Researcher: The target is the Staphylococcus transcriptional regulator CtsR: MHNMSDIIEQYIKQLFEETKDDVVEIQRANIAQRFDCVPSQLNYVIKTRFTNEHGYEIESKRGGGGYIRITKIETKDHASYIKRLMDLIGPSISQQQAYYIIDGLLDNQLITEREAKLIAAIVDRETLTMDVASRDIIRANILKRLLPVINYY

The starting minibinder is: MEKVLTLEEVKELAKELAGTGDEEELEELFDLFFEAFDAEAEENGIDPPEGFDEYDKAFDAELEDFLDLMEDWYRANGQDFLDFIKFIRRL

Predicted structure:
Amino acid sequence: MHNMSDIIEQYIKQLFEETKDDVVEIQRANIAQRFDCVPSQLNYVIKTRFTNEHGYEIESKRGGGGYIRITKIETKDHASYIKRLMDLIGPSISQQQAYYIIDGLLDNQLITEREAKLIAAIVDRETLTMDVASRDIIRANILKRLLPVINYY
Amino acid sequence: MEKVLTLEEVKELAKELAGTGDEEELEELFDLFFEAFDAEAEENGIDPPEGFDEYDKAFDAELEDFLDLMEDWYRANGQDFLDFIKFIRRL
Repeated sequence: MHNMSDIIEQYIKQLFEETKDDVVEIQRANIAQRFDCVPSQLNYVIKTRFTNEHGYEIESKRGGGGYIRITKIETKDHASYIKRLMDLIGPSISQQQAYYIIDGLLDNQLITEREAKLIAAIVDRETLTMDVASRDIIRANILKRLLPVINYY
Repeated sequence: MEKVLTLEEVKELAKELAGTGDEEELEELFDLFFEAFDAEAEENGIDPPEGFDEYDKAFDAELEDFLDLMEDWYRANGQDFLDFIKFIRRL
């Protein structure tokens, strides 16, 4: 079953394939009109499915009338992808960012579904029962220790 | 035309359904969220295309709050964090 968000995601991904280009420029109003969807749903798709953690960079121009540029970051191998994730994590990471990291690892077939569930359980806010700032730091440290191990195997 | 719920009303509905709903009700909550947000953005004069910078800031803030609420909703029905990730990705 394909919902509207999947249809929009597939359309944007198809633009990359048709142009054979790493960069796609879209006007959000045109996409919303094309699919007869509310603008917020389009923003949801962009912000949850075209993340840095999934291998994309999003640029929007201030005052640009809803134009955004989506750059697909192709990695040549797992090591390059893991390096990028290490750079994205920084000294702290929120649970939502960690969720995107785990999903990206799963999508790139670097971890199994079982491994994704284990990692998610370890970094979960209900596991790390401390103040937000402290748990975000610990969460980042955990992921930074895990990522090199994934790359090794 | 059916009245669009406010963001506050959508959040209250989500709290009332926590632990008692299923994934189809969660999908409906997201649809209600999208409609409520855009209706309030239009009322506040930040709807696209003219107000996109302010729109994006408001959307990021409201989405973060809503996703936290939906994660709590999902936890009331289960503990599989990966299933939550996959589900919200479909929405």

Modeller: All structures and outcomes here are computed predictions, and none has been confirmed by experiment.

Researcher: What do the binder replacements Arg75Lys and Lys86Arg do?

Modeller: Predicted binding is stronger, and the pair becomes the reference. On helix 3, Lys75 keeps the salt bridges to target Asp124 and Glu126 without arginine's closeness to the positive Arg125, which may ease repulsion. On helix 4, Arg86 bridges to target Glu113 as lysine did. Neither replacement can be credited alone.

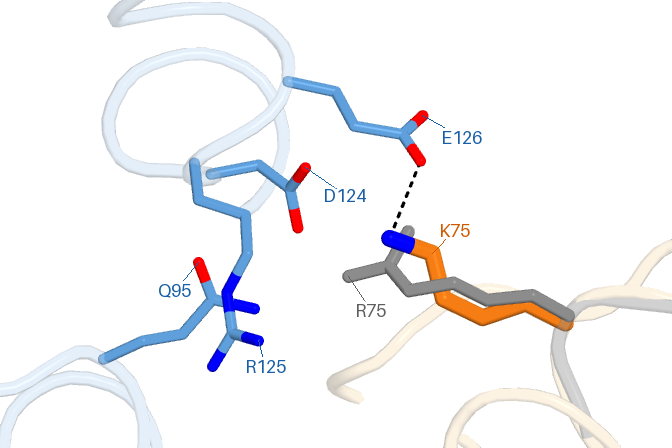
Arg75Lys near target Asp124, Arg125 and Glu126, with the old side chain gray, the new one orange and target residues blue. The close-ups each come from a single predicted structure, whose polar contacts are dashed; the text follows the consensus of the predictions, so the two can differ.

Researcher: And Phe52Glu with Phe81Arg?

Modeller: They outperform the reference in silico and are carried forward. Glu52, on helix 3, trades phenylalanine's contacts with target Gly65 and Gly66 for a salt bridge to Arg28. Arg81, on helix 4, still lies against target Gln95 and Tyr99 and adds bridges to Asp124 and Glu126, though Arg125 is close. Complementary charge plausibly helps at either site.

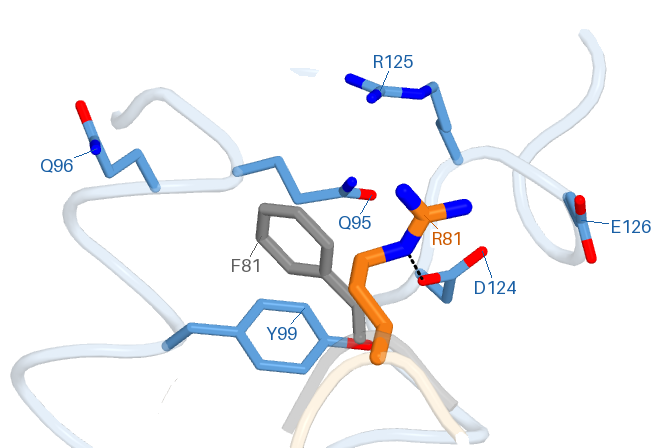
Phe81Arg with target Gln95, Tyr99, Asp124, Arg125 and Glu126.

Researcher: What about Arg89Trp and Leu91Asn, at the binder's C-terminal end?

Modeller: Predicted binding is weaker, so the reference stands. Tryptophan touches target Thr48 and Tyr100 but lacks arginine's salt bridges to Asp103 and Asp107 and its hydrogen bonds to Thr48 and His54. Asn91 gives up leucine's contact with target Tyr44. Bulk seems a poor substitute for charge beside those aspartates.

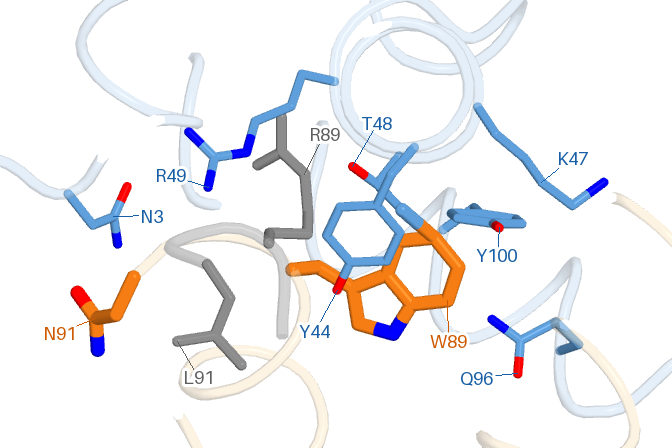
Arg89Trp and Leu91Asn with target Asn3, Tyr44, Thr48, Arg49 and Tyr100.

Researcher: How do Glu71Arg and Leu91Phe fare?

Modeller: They underperform in silico and are dropped. Glu71, on helix 3, pairs with target Arg125, whereas an arginine there shares that residue's charge and finds no lasting partner. Phe91 keeps the backbone hydrogen bond to target Ser5 but leaves Tyr44.

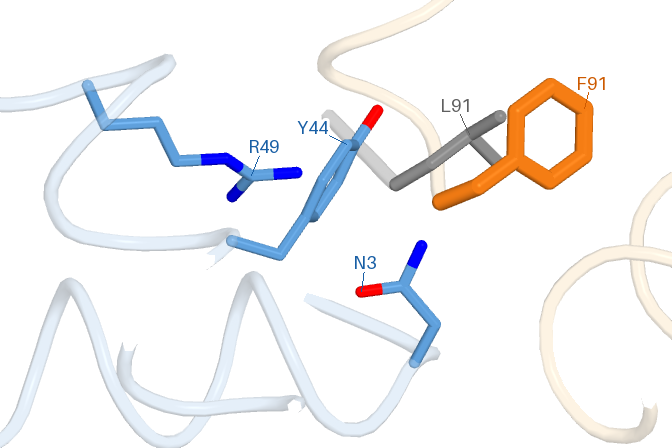
Leu91Phe with target Asn3, Tyr44 and Arg49.

Researcher: And Leu91Phe with Asp83Met instead?

Modeller: This step also weakens predicted binding and is set aside. Neutral methionine loses the helix 4 aspartate's bridge to target Lys117, and Phe91 again misses Tyr44. The shared phenylalanine is suspect, but both steps also remove a salt bridge.

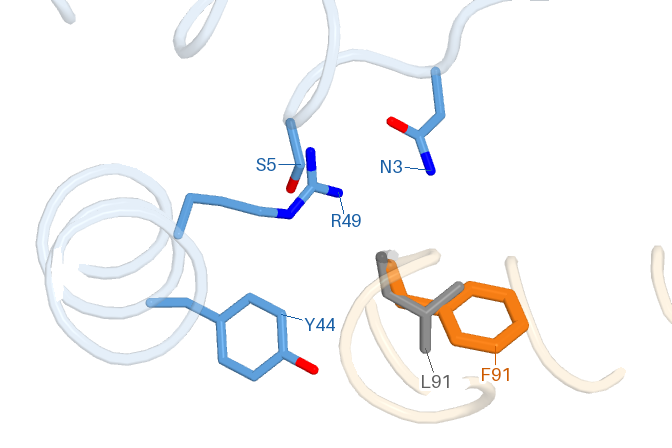
Leu91Phe with target Asn3, Ser5, Tyr44 and Arg49.

Researcher: What happens with Phe37Leu, Pro49Asp, Arg81Glu and Leu82Ile?

Modeller: Predicted binding is much weaker, and none is kept. Glu81 puts a negative charge beside target Asp124, where arginine formed a salt bridge. Leu37, on helix 2, only grazes target Ser40, and Asp49 loses the loop proline's contact with Gly65. Ile82 exchanges target Tyr99 and Lys117 for Ala120. The charge reversal is one likely contributor.

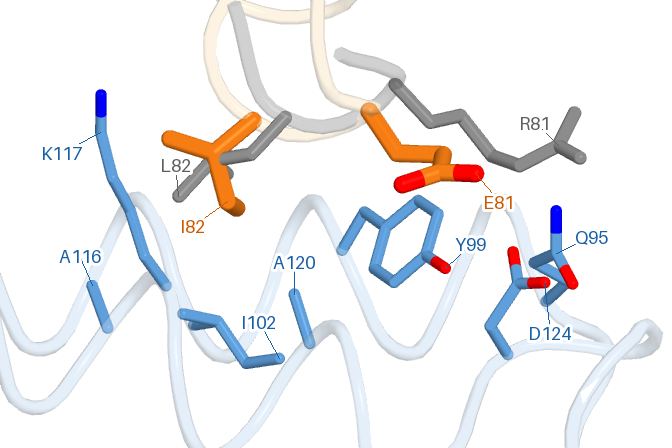
Leu82Ile and Arg81Glu with target Tyr99, Ile102, Ala116, Ala120 and Asp124.

Researcher: What about Phe59Pro and Arg90Lys?

Modeller: The pair underperforms badly in silico and is discarded. No reliable bound arrangement emerges, so new contacts cannot be read. In the reference, Phe59 rests against target Ser40, Asn43 and Tyr44, while Arg90 bonds to Asn3 and Arg49 through its backbone. Lysine could do the same, so proline disrupting helix 3 is the likelier cause.

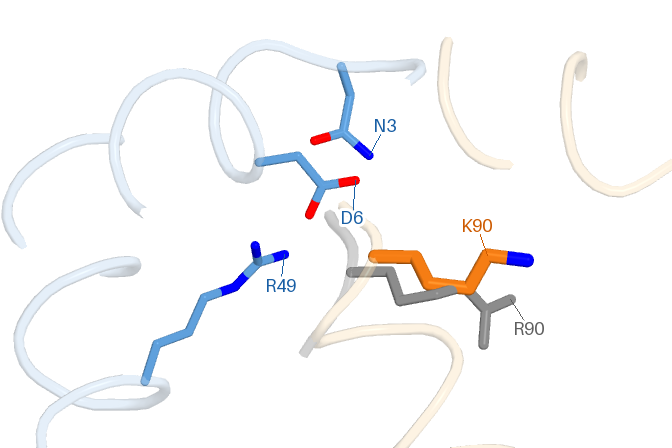
Arg90Lys with target Asn3, Asp6 and Arg49.

Researcher: And Tyr55Phe with Phe59Tyr?

Modeller: Moving the hydroxyl along helix 3 weakens predicted binding, so the reference stays. Phe55 touches target Pro39 and Ser40 but loses tyrosine's hydrogen bond to the Ser40 backbone. Tyr59 takes that bond over and also reaches target Lys47, which Leu63 no longer touches. These contacts do not clearly explain the decline.

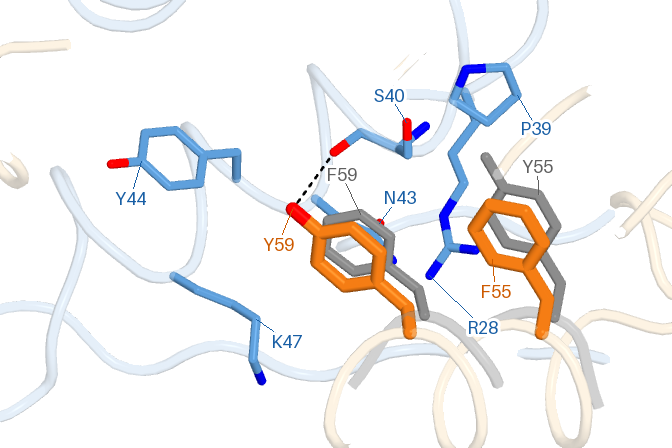
Phe59Tyr and Tyr55Phe with target Pro39, Ser40, Asn43, Tyr44 and Lys47.

Researcher: How about Asp38Arg, Glu50Gln, Asp56Leu and Lys75Ile?

Modeller: In silico they underperform, and all are dropped. Arg38, on helix 2, loses aspartate's hydrogen bonds to target Ser40. Leu56 trades a bridge to target Arg28 and a hydrogen bond to Asn43 for simple packing, and Ile75 loses the bridge to Glu126. Position 50 has no stable contact either way. The lost polar pairings probably account for the result.

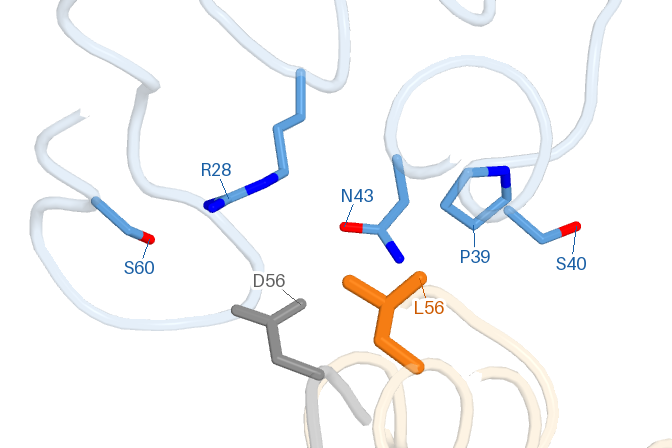
Asp56Leu with target Arg28, Pro39, Ser40 and Asn43.

Researcher: What if Arg81Phe and Arg86Lys restore those starting residues?

Modeller: Predicted binding weakens, so both arginines stay. Phe81 retains target Tyr99 but cannot bridge to Asp124 or Glu126. Arg86, which in the current reference pairs with target Asp103 and touches Leu106, becomes a lysine that just brushes Glu113. Arginine's reach may matter at either position.

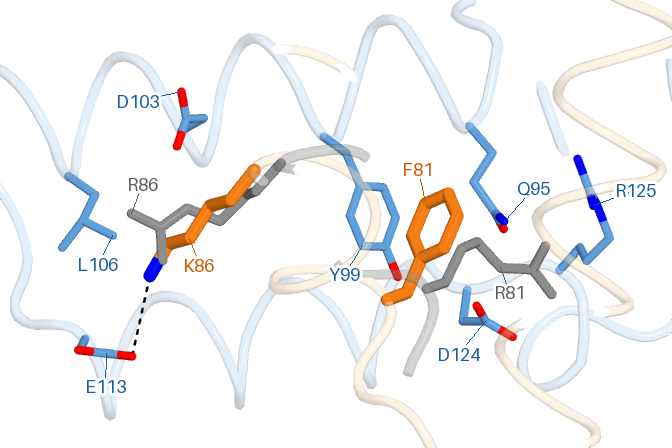
Arg81Phe and Arg86Lys with target Tyr99, Asp103, Leu106, Glu113 and Asp124.

Researcher: And Glu35Ala with Phe37Ile, on helix 2?

Modeller: They fall far below the reference in silico and are not retained. Glu35 has only a marginal contact with target Val38 to lose. Ile37 scarcely reaches target Ser40, which the phenylalanine ring lies against, and binder Pro48 and Glu52 lose packing with target Arg28. The ring may support this region, but so few changes hardly explain so large a drop.

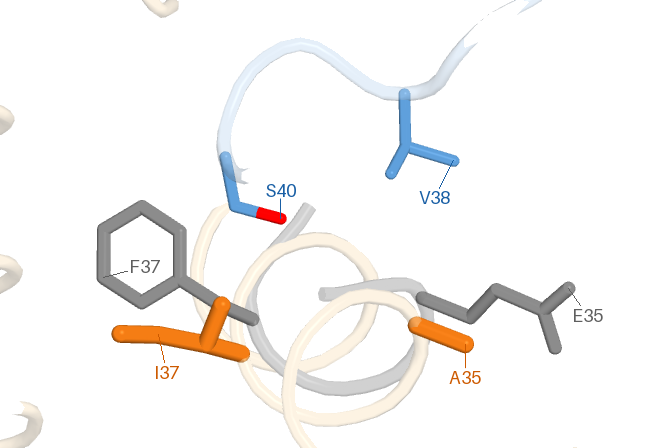
Phe37Ile and Glu35Ala with target Val38 and Ser40.

Researcher: What do Pro49Asp, Glu52Pro, Arg81Phe and Ile85Met do?

Modeller: Predicted binding is weaker, leaving the reference unchanged. Pro52 loses the bridge to target Arg28, and Phe81 those to Asp124 and Glu126. Asp49 still touches target Gly65, Phe81 gains Ile102, Ala116 and Ala120, and Met85 gains Asp103. The extra packing apparently does not offset the lost charge pairs.

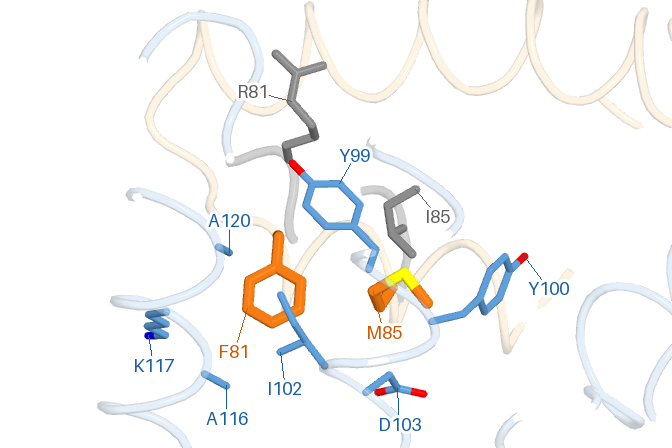
Arg81Phe and Ile85Met with target Tyr99, Tyr100, Ile102, Asp103, Ala116 and Ala120.

Researcher: And Asp38Tyr with Tyr55Met?

Modeller: The result is much weaker predicted binding, and both are dropped. Each original side chain hydrogen-bonds to target Ser40. Tyr38 touches only target Val38 and Pro39, Met55 has no persistent contact, and binder Phe34 loses its backbone bond to Ser40 too. This suggests that the serine anchors the interface.

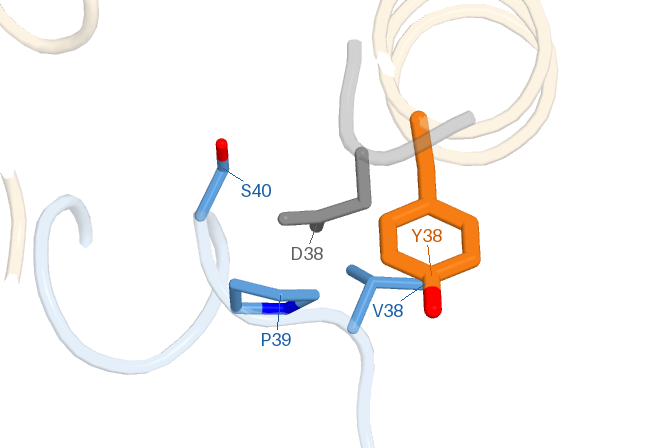
Asp38Tyr with target Val38, Pro39 and Ser40.

Researcher: What about Phe34Thr, Phe37Gln, Pro49Ser and Phe59Leu?

Modeller: They underperform by a wide margin in silico and are discarded. Thr34 loses target Tyr44 and the backbone bond to Ser40, Gln37 and Ser49 make only fleeting contacts, and Leu59 no longer holds target Ser40, Asn43 or Tyr44. Smaller side chains probably cannot cover this target helix as the rings do.

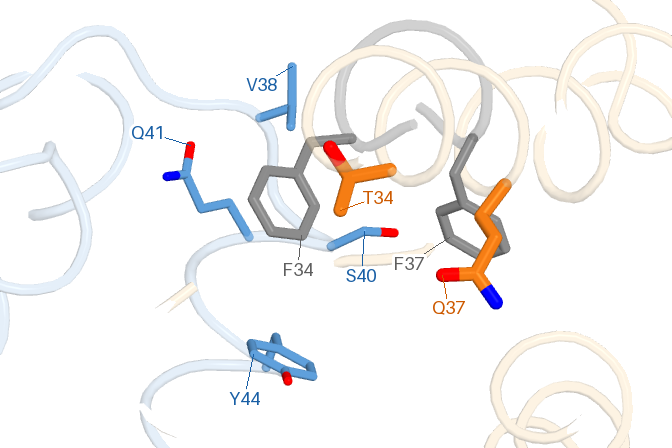
Phe34Thr and Phe37Gln with target Val38, Ser40, Gln41 and Tyr44.

Researcher: How do Phe34Gln and Arg81Lys compare?

Modeller: Their predicted binding is weaker, so the reference holds. Gln34 keeps target Gln41 but loses Ser40 and Tyr44. Lys81 touches target Tyr99 without bridging to Asp124 or Glu126, so positive charge alone does not appear to reproduce arginine's contacts.

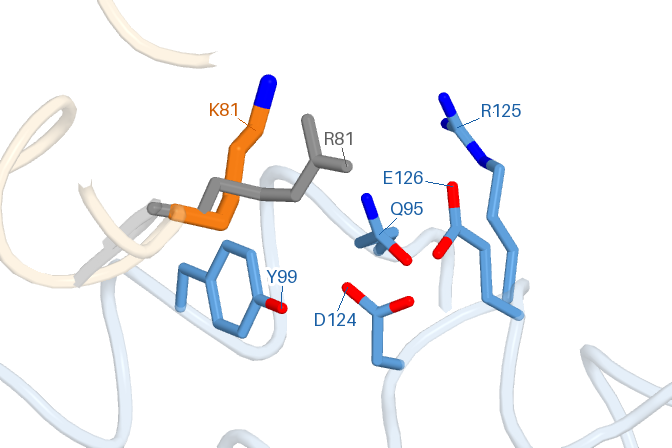
Arg81Lys with target Tyr99, Asp124, Arg125 and Glu126.

Researcher: And Asp31Met, Leu63Ile, Leu82Tyr and Ile85His?

Modeller: This set outperforms the reference in silico and replaces it. On helix 4, Tyr82 keeps target Tyr99, Ile102 and Ala116 while adding a hydrogen bond to Asp103. His85 keeps target Tyr99 and Tyr100 and adds hydrogen bonds to Gln96 and Asp103. Met31, on helix 2, gains target Gln41, and Ile63 preserves contact with Tyr44 and Lys47. Rings with polar groups plausibly suit this mixed surface, though no replacement is isolated.

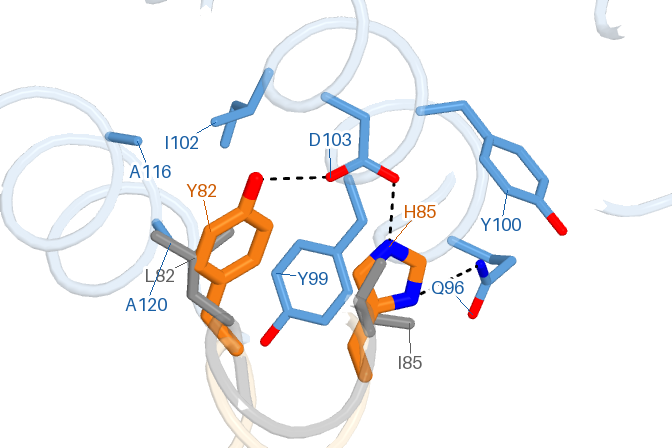
Leu82Tyr and Ile85His with target Gln96, Tyr99, Tyr100, Ile102 and Asp103.

Researcher: What about Asp22Asn and Asp83Glu?

Modeller: Predicted binding is essentially unchanged, and the reference stays. Loop position 22 has no regular target contact either way. Glu83 keeps the bridge to target Lys117 and avoids aspartate's closeness to Glu113, without evident benefit.

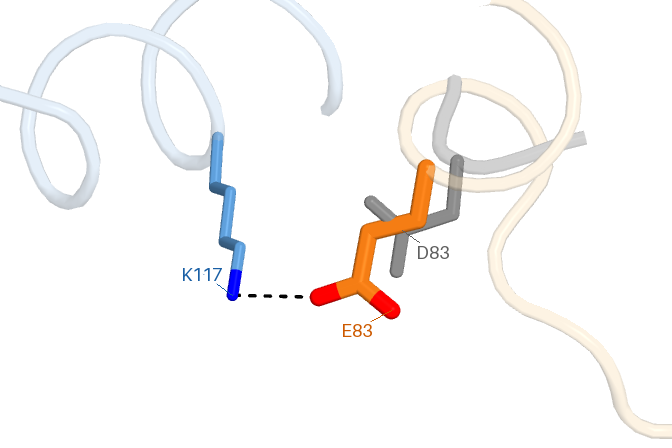
Asp83Glu with target Lys117.

Researcher: Which design is best overall?

Modeller: The reference carrying Asp31Met, Phe52Glu, Leu63Ile, Arg75Lys, Phe81Arg, Leu82Tyr, Ile85His and Lys86Arg has a confidently modelled interface and far stronger predicted binding than the start: MEKVLTLEEVKELAKELAGTGDEEELEELFMLFFEAFDAEAEENGIDPPEGEDEYDKAFDAEIEDFLDLMEDWYKANGQDRYDFHRFIRRL

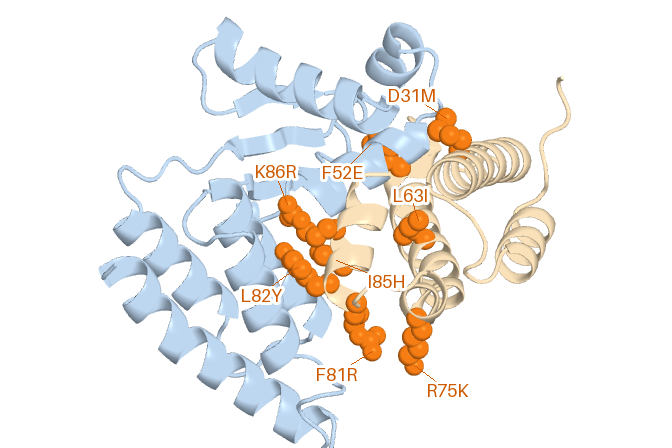
The whole final complex, with the target pale blue, the binder pale orange and side chains that differ from the start as orange spheres.

Researcher: What does this target want from a binder?

Modeller: Because replacements come in groups, each position's role is inferred. Around target Ser40 and Tyr44, the predictions favor phenylalanines at binder positions 34, 37 and 59, with Asp38 and Tyr55 hydrogen-bonding to the serine. Around target Tyr99 and Asp103, they favor rings that also hydrogen-bond, such as Tyr82 and His85.

They also favor matched charges. Acidic binder residues at 52 and 56 face target Arg28, at 71 Arg125, and at 83 Lys117. Binder Lys75 and Arg81 meet the target's Asp124 and Glu126 patch, while Arg86 and Arg89 meet Asp103 and Asp107. The predictions argue against reversing these charges or trading them for hydrophobic bulk, putting proline within helix 3, and removing the rings or hydrogen bonds around target Ser40.